The target is an archaeal DUF424 domain-containing protein.

Target sequence: MPFAVRQTDYQKNPMLNICDAELLGKTIVEGELNMHISESYYGERFVEKEEAETLLKNSAIINLVGDETISLSLGLGIGSENAVKKISGVPFLIVFKM

Starting antibody Fv, numbered sequentially along each chain (H: heavy, L: light; target residues take no prefix): VH: QVQLQESGPGLVKPSETLSLTCTVSGFTDNDYFIHWVRQAPGKGLEWLGVIDSLLDTNYNTPFTSRLTISVDTSKNQFSLKLSSVTAADTAVYYCARRQLGALAHWGQGTLVTVSS VL: EIVLTQSPDFQSVTPKEKVTITCRASQSVSSNLHWYQQKPDQSPKLLIKHVSTLASGIPSRFSGSGSGTDFTLTINSLEAEDAATYYCQQSYSSPATFGQGTKLEIK

Predicted complex (target, then binder):
Amino acid sequence: MPFAVRQTDYQKNPMLNICDAELLGKTIVEGELNMHISESYYGERFVEKEEAETLLKNSAIINLVGDETISLSLGLGIGSENAVKKISGVPFLIVFKM
Amino acid sequence: QVQLQESGPGLVKPSETLSLTCTVSGFTDNDYFIHWVRQAPGKGLEWLGVIDSLLDTNYNTPFTSRLTISVDTSKNQFSLKLSSVTAADTAVYYCARRQLGALAHWGQGTLVTVSS
Amino acid sequence: EIVLTQSPDFQSVTPKEKVTITCRASQSVSSNLHWYQQKPDQSPKLLIKHVSTLASGIPSRFSGSGSGTDFTLTINSLEAEDAATYYCQQSYSSPATFGQGTKLEIK
Repeated sequence: MPFAVRQTDYQKNPMLNICDAELLGKTIVEGELNMHISESYYGERFVEKEEAETLLKNSAIINLVGDETISLSLGLGIGSENAVKKISGVPFLIVFKM
Repeated sequence: QVQLQESGPGLVKPSETLSLTCTVSGFTDNDYFIHWVRQAPGKGLEWLGVIDSLLDTNYNTPFTSRLTISVDTSKNQFSLKLSSVTAADTAVYYCARRQLGALAHWGQGTLVTVSS
Repeated sequence: EIVLTQSPDFQSVTPKEKVTITCRASQSVSSNLHWYQQKPDQSPKLLIKHVSTLASGIPSRFSGSGSGTDFTLTINSLEAEDAATYYCQQSYSSPATFGQGTKLEIK
């Protein structure tokens, strides 16, 4: 099903925060690290794959969380697998197209 | 469990400012969306606005010049101020917490009557 | 702004019958559509989230369907306690909006 997204601007560049919907609201813990996958940061609305692809293509800065989200982005040629970082098995990726 | 309770004066004079507080309990983090919704007697639900944990606010278009939504995070207290009220602002006012897109938790509502 | 139009505005229904309420959005909201029940003198209560997912504690006689612009709330066997006003609400874009409501009464 869907992806959770928030669109905003960073210094006049379109920015997208996107994650697997099932991760929204969860806290990822590794050692003393706590990363909360915030509804405020990622969960403005839910979108299907086709809209997610459009948002990924049209954004200059992208914060991605989760296997489905990152697989979708990499499949579009957006971002690099070498830049993916994992925290407790959850992948994170930041893409700058500018 | 999340509980919300609205409070404030039930009677406000025309041209004055309506001021309400929503006290939220039952959650321990700052990841929130708190919405304000009102309902005039015998009418439907009217969305007023929202504040989130990034302190971003969004107001329904007719209210952008009169409405302020704010939060005191140390007390988990959310405020609604609506200036220059008229009889048309008489309604039951609700606060509600959004969770995963839906308004999952609602306060009991408080009636505000605008009358001389 | 996304306008949600419900149909019917009012319906008088015999117990045990199937009731269908529709909600039409002026533009696609994808799956960002929720249903609320409001009984007289009570706060609204979340009934269905994301088109078809029942909220906690909601009886299985309630169901939801649809996508994009056309959505339906169904009560498969109406109970007397289901007499209420029902609202759809979209969370796809700001401002959030509600349908005008559908009032159900028992014959």

All structures and binding effects here are predicted by computation, and none is measured in an experiment.

Q: In CDR-H1, H:D31 hydrogen-bonds to target H36, S38 and S40 and to the backbone of E39 and S40, though it lies near the negative charge of E39. What does H:D31V do?

A: The design ranks far lower, and the starting design stays. No reliable bound arrangement emerges. Valine removes the like charge, but its side chain cannot hydrogen-bond, which probably costs much more.

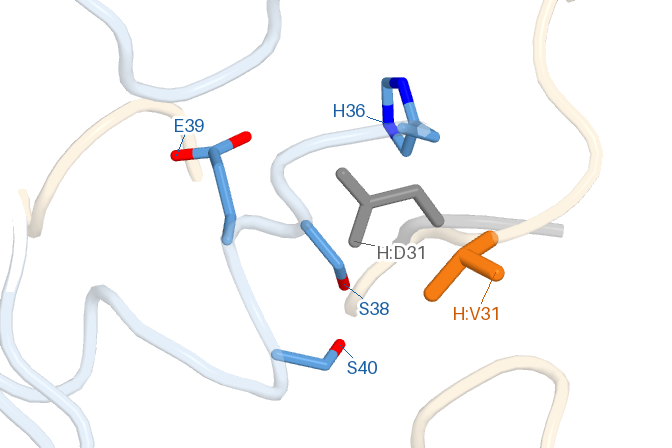
H:D31V overlaid on the earlier pose, with the old side chain gray, the new one orange and target H36, S38, E39 and S40 blue. Each close-up shows one of several predicted models, with close polar atoms joined by dashes; the text goes by what most predictions agree on, which may be fewer bonds.

Q: L:N32 in CDR-L1 rests against target F46 and hydrogen-bonds to its backbone. How does L:N32D fare?

A: Predicted binding is much weaker, and the antibody's placement becomes uncertain. Aspartate has nearly the shape of asparagine, so the likely problem is a negative charge pressed against an aromatic ring and the backbone of a strand.

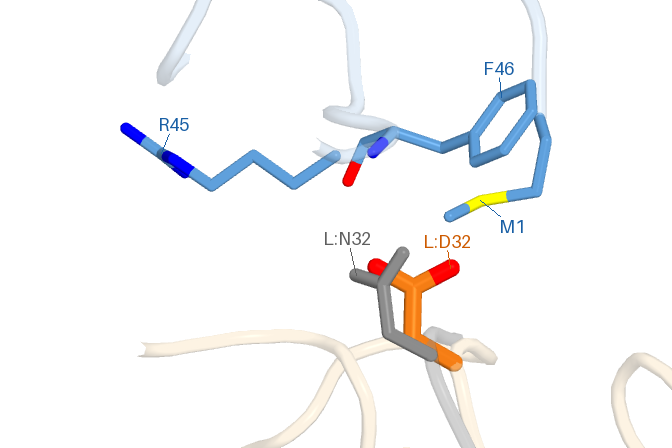
L:N32D with target M1, R45 and F46.

Q: H:L54 in CDR-H2 lies against the target's helical residues S40 and Y41. What follows from H:L54H?

A: The rank is about the same, so leucine stays. Histidine touches S40 and hydrogen-bonds to it but gives up Y41. Elsewhere, H:D31 loses its hold on target H36, and H:Y32 its backbone bond to S40. The gain and losses may roughly cancel.

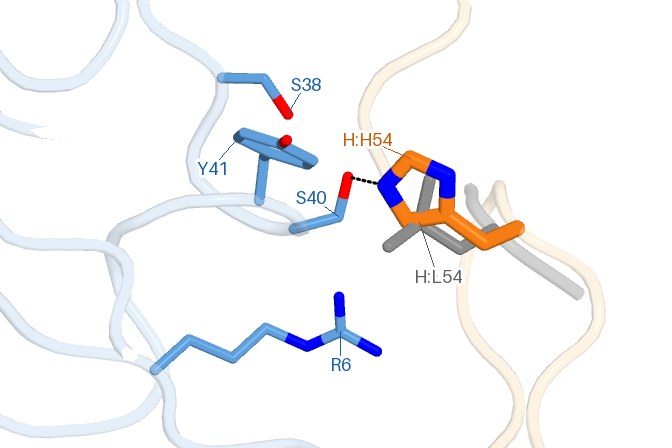
H:L54H with target R6, S38, S40 and Y41.

Q: H:Y32 in CDR-H1 hydrogen-bonds to target S40 through its own backbone. What happens with H:Y32L?

A: Predicted affinity decreases. Leucine makes no lasting target contact, and neighbouring H:D31 loses its contacts with target H36 and its bond to S38. The tyrosine ring may help shape the loop, positioning another side chain for binding.

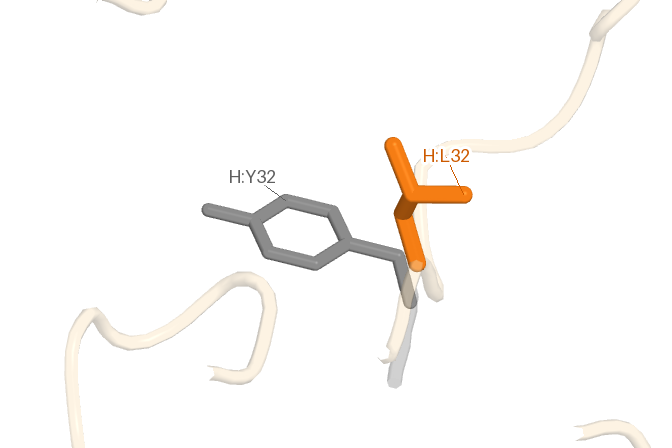
H:Y32L, with no target residue near enough to be drawn.

Q: The trial H:D31S puts a small polar residue in place of the aspartate that bonds to target H36, S38, E39 and S40. How does it compare with the best design so far?

A: It ranks far lower, with no dependable model of the complex. Serine can hydrogen-bond, but its short, neutral side chain probably cannot span the partners that the carboxylate reaches.

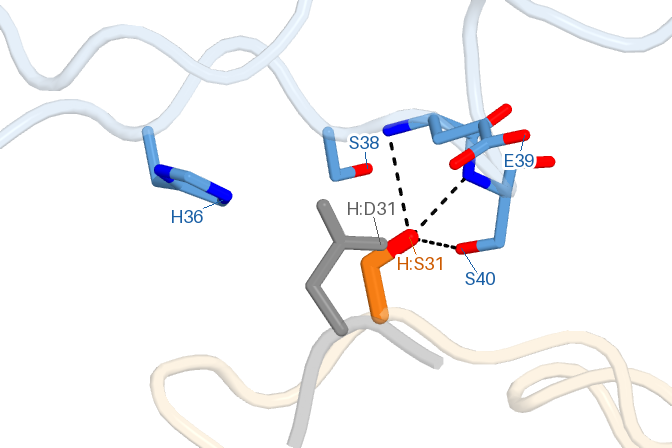
H:D31S with target H36, S38, E39 and S40.

Q: H:D31P replaces the same aspartate, anchored between target H36 and S40, with a rigid ring. What is the result?

A: Predicted binding is again much weaker, and the pose is unresolved. Proline may distort the loop, but the simplest reading of valine, serine and proline together is that none reproduces aspartate's hydrogen bonds.

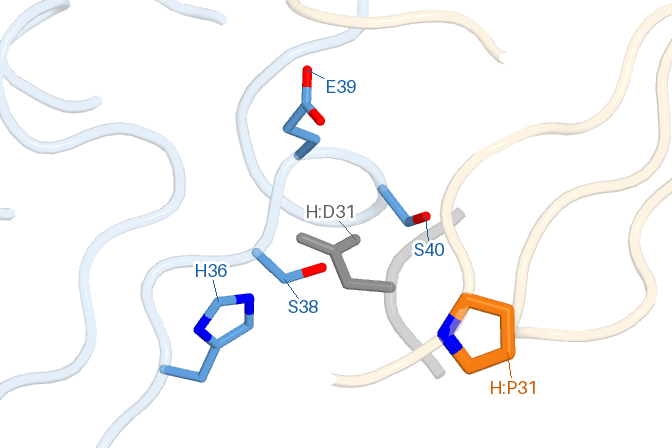
H:D31P overlaid on the earlier pose, with target H36, S38, E39 and S40.

Q: H:R98 in CDR-H3 hydrogen-bonds to the backbone of target G43 and E44 and leans on E44. What does H:R98W do?

A: Predicted affinity decreases sharply. Tryptophan only grazes E39, G43 and E44. Its broad, rigid ring probably fits poorly in a space that a slender, flexible side chain can occupy.

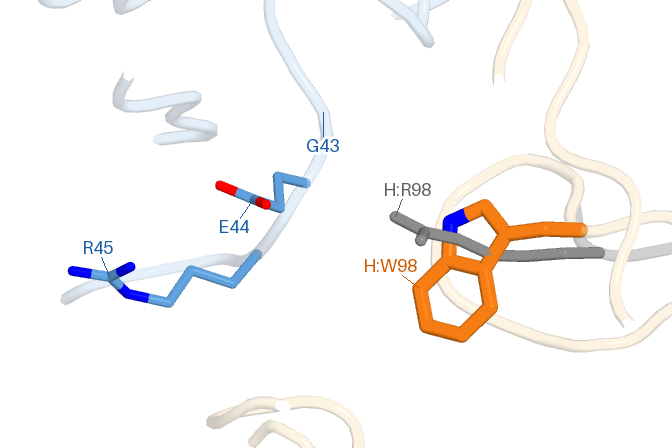
H:R98W with target G43, E44 and R45.

Q: H:S53 in CDR-H2 hydrogen-bonds to target S40, L:N32 holds F46, and L:Y92 in CDR-L3 lies against R45 and E51 while hydrogen-bonding to E51. How does H:S53F+L:N32D+L:Y92N fare?

A: The combination ranks far lower and cannot be placed on the target with confidence. L:N32D is very damaging alone and could be explanation enough, so this trial says little about the other two mutations.

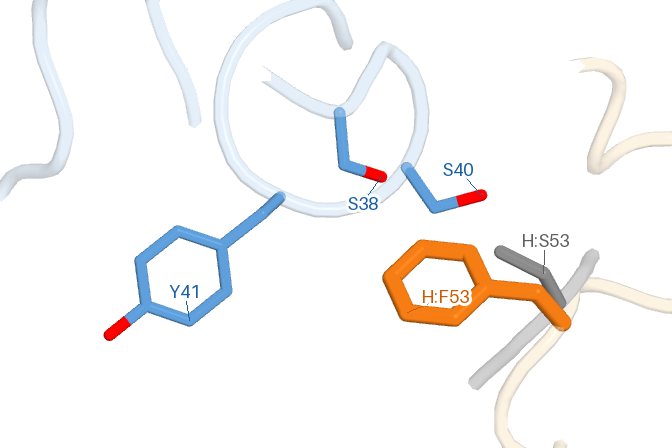
H:S53F overlaid on the earlier pose, with target S38, S40 and Y41.

Q: In CDR-H3, H:Q99 brushes target E39 and H:A104 has no stable target contact. Nor does L:V51 in CDR-L2. What comes of H:Q99E+H:A104D+L:V51A?

A: Predicted binding is weaker, and the start remains the best design so far. H:E99 still only brushes E39, and the other two stay out of contact. H:D31 loses its contacts with target H36 and its bond to S38. Added negative charge near E39 may be unfavorable, though no single mutation can be blamed.

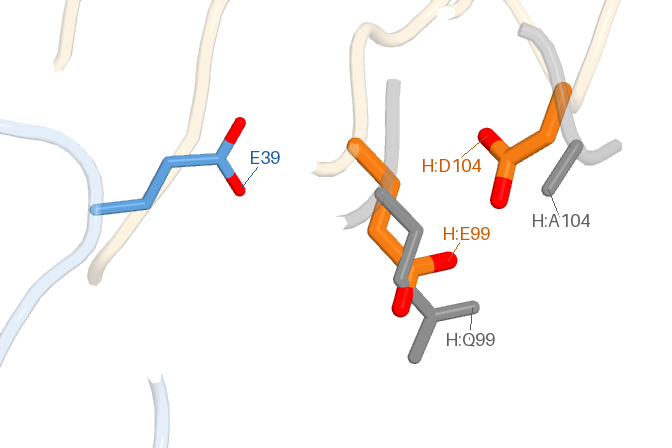
H:Q99E and H:A104D with target E39.

Q: L:Y92 sits against target R45 and E51 and hydrogen-bonds to E51. What is the effect of L:Y92Q?

A: There is a large decrease in predicted affinity. Glutamine hardly reaches either residue, and a new contact between L:S31 and target M1 does not compensate. Tyrosine probably suits this site by offering both a flat packing surface and a hydroxyl at its tip.

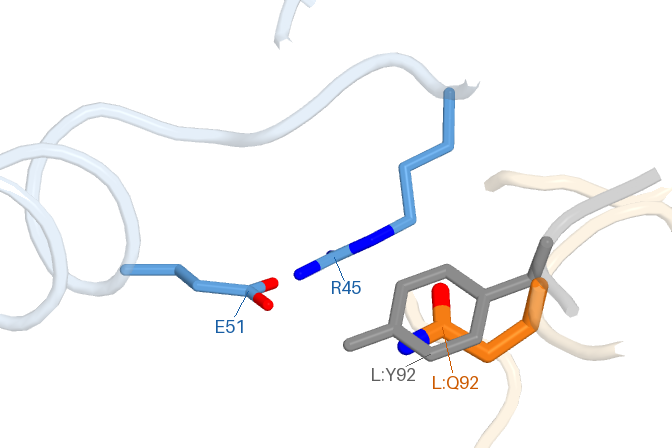
L:Y92Q with target R45 and E51.

Q: H:N30 in CDR-H1 and L:S94 in CDR-L3 make no persistent target contact, while H:Q99 just reaches E39. What happens with H:N30D+H:Q99R+L:S94Y?

A: The design ranks higher and becomes the best design so far, carrying all three mutations forward. H:R99 forms a salt bridge with E39, L:Y94 lightly touches E44, and H:D30 remains out of contact. Pairing a long, positive side chain with the target's glutamate is the likeliest benefit, but this trial alone cannot divide the credit.

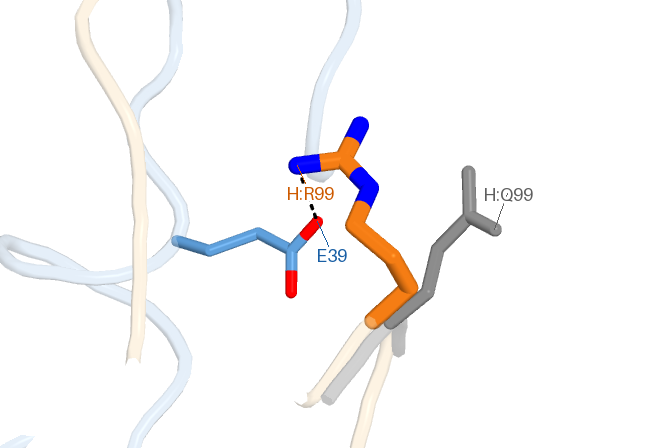
H:Q99R with target E39.

Q: Next to the new arginine, H:R98 still bonds to the backbone of target G43 and E44 and rests on E44. How does H:R98Q fare?

A: Predicted affinity increases, and H:R98Q joins the best design so far. Glutamine only skims E39 and G43, so the contacts do not explain the gain. One possibility is that a slim, neutral residue eases crowding or repulsion beside H:R99 without the bulk of tryptophan.

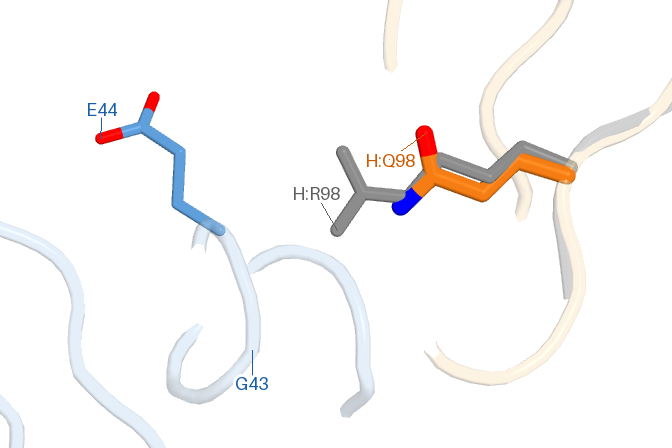
H:R98Q with target G43 and E44.

Q: H:R99 forms a salt bridge with target E39. What does H:R99Q, a return to the starting residue, do?

A: Predicted binding becomes much weaker, so arginine stays. H:Q99 makes only faint contact with E39. H:Q98 picks up a hydrogen bond to E39, while H:D31 loses its bond to S38. This mutation isolates position 99 and suggests that, in this background, a neutral hydrogen bond cannot stand in for the charge pair.

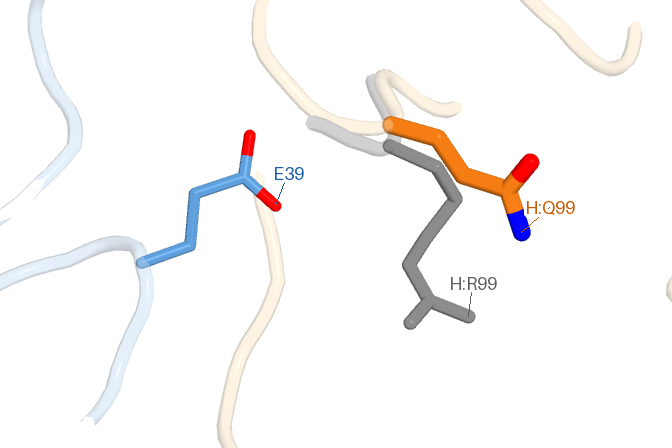
H:R99Q with target E39.

Q: L:Y92H puts a different aromatic ring where tyrosine meets target R45 and bonds to E51. How does it rank?

A: It ranks far lower than the best design so far. Histidine makes only glancing contact with R45 and E51, although L:H50 now touches target M1. As with glutamine, the replacement seems to lack tyrosine's combination of surface and reach.

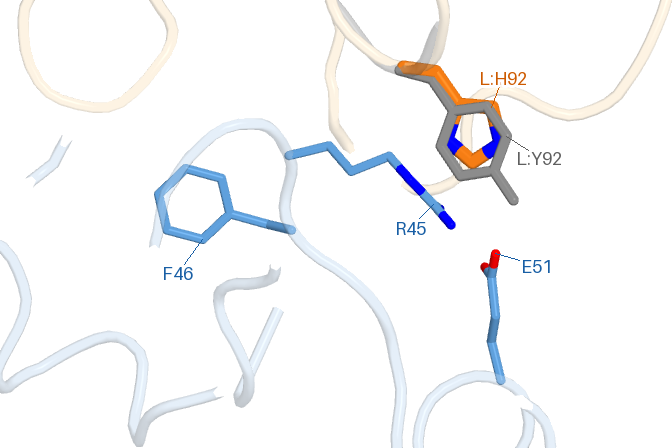
L:Y92H with target R45, F46 and E51.

Q: H:F33 in CDR-H1 presses against target E39 and S40. What follows from H:F33S?

A: Predicted affinity decreases greatly. Serine retains only a marginal contact with S40. Removing the ring probably leaves a gap against the helix, a reminder that polar target residues also offer surface for packing.

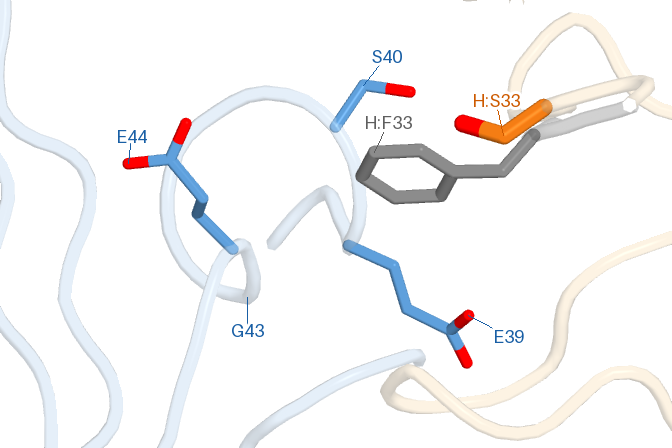
H:F33S with target E39, S40, G43 and E44.

Q: L:N32 touches target F46 and bonds to its backbone. What happens when L:N32W puts an aromatic residue there?

A: Predicted binding is far weaker, and no trustworthy pose is found. Aromatic rings can pack well together, but this position probably has too little room for tryptophan.

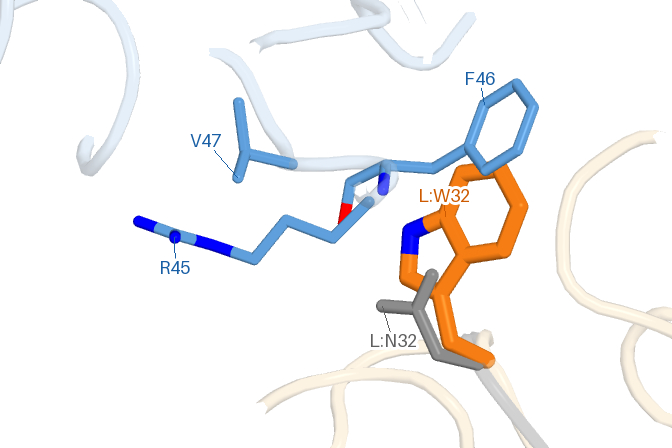
L:N32W overlaid on the earlier pose, with target R45, F46 and V47.

Q: H:L100 in CDR-H3 nestles against target L24 and E39, and its backbone hydrogen-bonds to E39. What does H:L100F do?

A: Predicted affinity is essentially unchanged, and leucine is kept. Phenylalanine makes the same contacts, including the backbone bond. The site appears to accept either hydrophobic side chain, with no evident reward for the larger one.

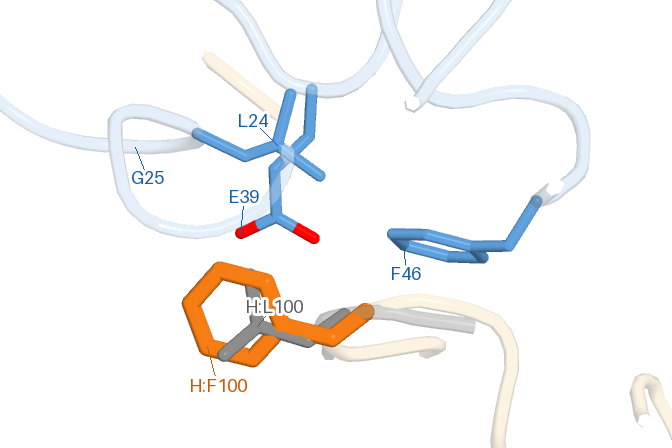
H:L100F with target L24, G25, E39 and F46.

Q: L:N32V places a small hydrophobic residue where asparagine contacts target F46 and its backbone. How does it fare?

A: It ranks about level with the best design so far, so asparagine stays. Valine still lies against F46, without the hydrogen bond. L:S30 gains a hydrogen bond to E48, and L:Y92 gains a backbone bond to R45 while losing its packing against R45 and E51. These shifts may offset each other. Alongside aspartate and tryptophan, valine suggests that compact size and neutrality matter more here than the bond to F46.

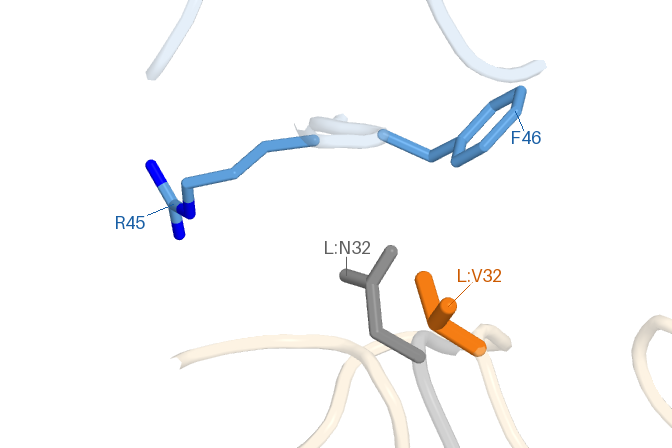
L:N32V with target R45 and F46.

The best design overall carries H:N30D+H:R98Q+H:Q99R+L:S94Y. It ranks far higher than the start, and its interface is predicted with confidence.

Final sequences: VH: QVQLQESGPGLVKPSETLSLTCTVSGFTDDDYFIHWVRQAPGKGLEWLGVIDSLLDTNYNTPFTSRLTISVDTSKNQFSLKLSSVTAADTAVYYCARQRLGALAHWGQGTLVTVSS VL: EIVLTQSPDFQSVTPKEKVTITCRASQSVSSNLHWYQQKPDQSPKLLIKHVSTLASGIPSRFSGSGSGTDFTLTINSLEAEDAATYYCQQSYSYPATFGQGTKLEIK

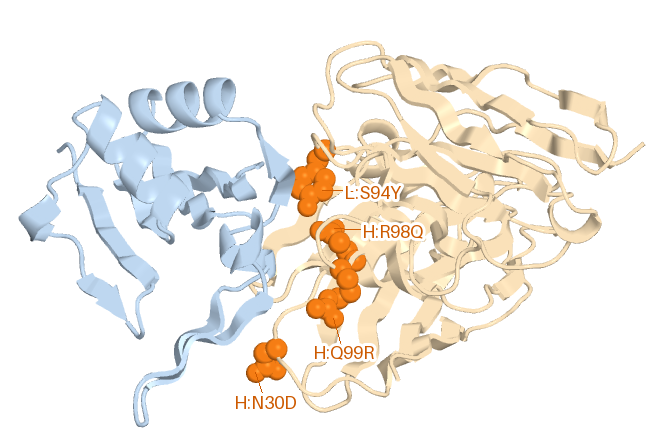
The final complex, with the target pale blue, the binder pale orange and side chains that differ from the start as orange spheres.

The predictions favor a binder that surrounds target E39 and S40. They call for aspartate at H:31 to hydrogen-bond along the stretch from target H36 to S40, a phenylalanine ring at H:33 for packing, and arginine at H:99 to pair with E39. Beside that arginine, neutral glutamine is preferred at H:98, while H:100 takes leucine or phenylalanine. Tyrosine at H:32 seems to support the loop, and H:54 accepts leucine or histidine.

On the light chain, the predictions favor tyrosine at L:92 against target R45 and E51, and a compact, uncharged residue at L:32 against F46. The final model also has H:D52 and H:S53 at S40, H:D56 in a salt bridge with R6, L:H50 against F46 and L:Y94 against E44, though no trial tests these individually.

The changes to avoid, by these predictions, are replacing H:D31, shrinking the aromatic residues at H:32, H:33 or L:92, putting tryptophan at H:98 or L:32, adding negative charge at L:32, and removing the positive charge that faces E39.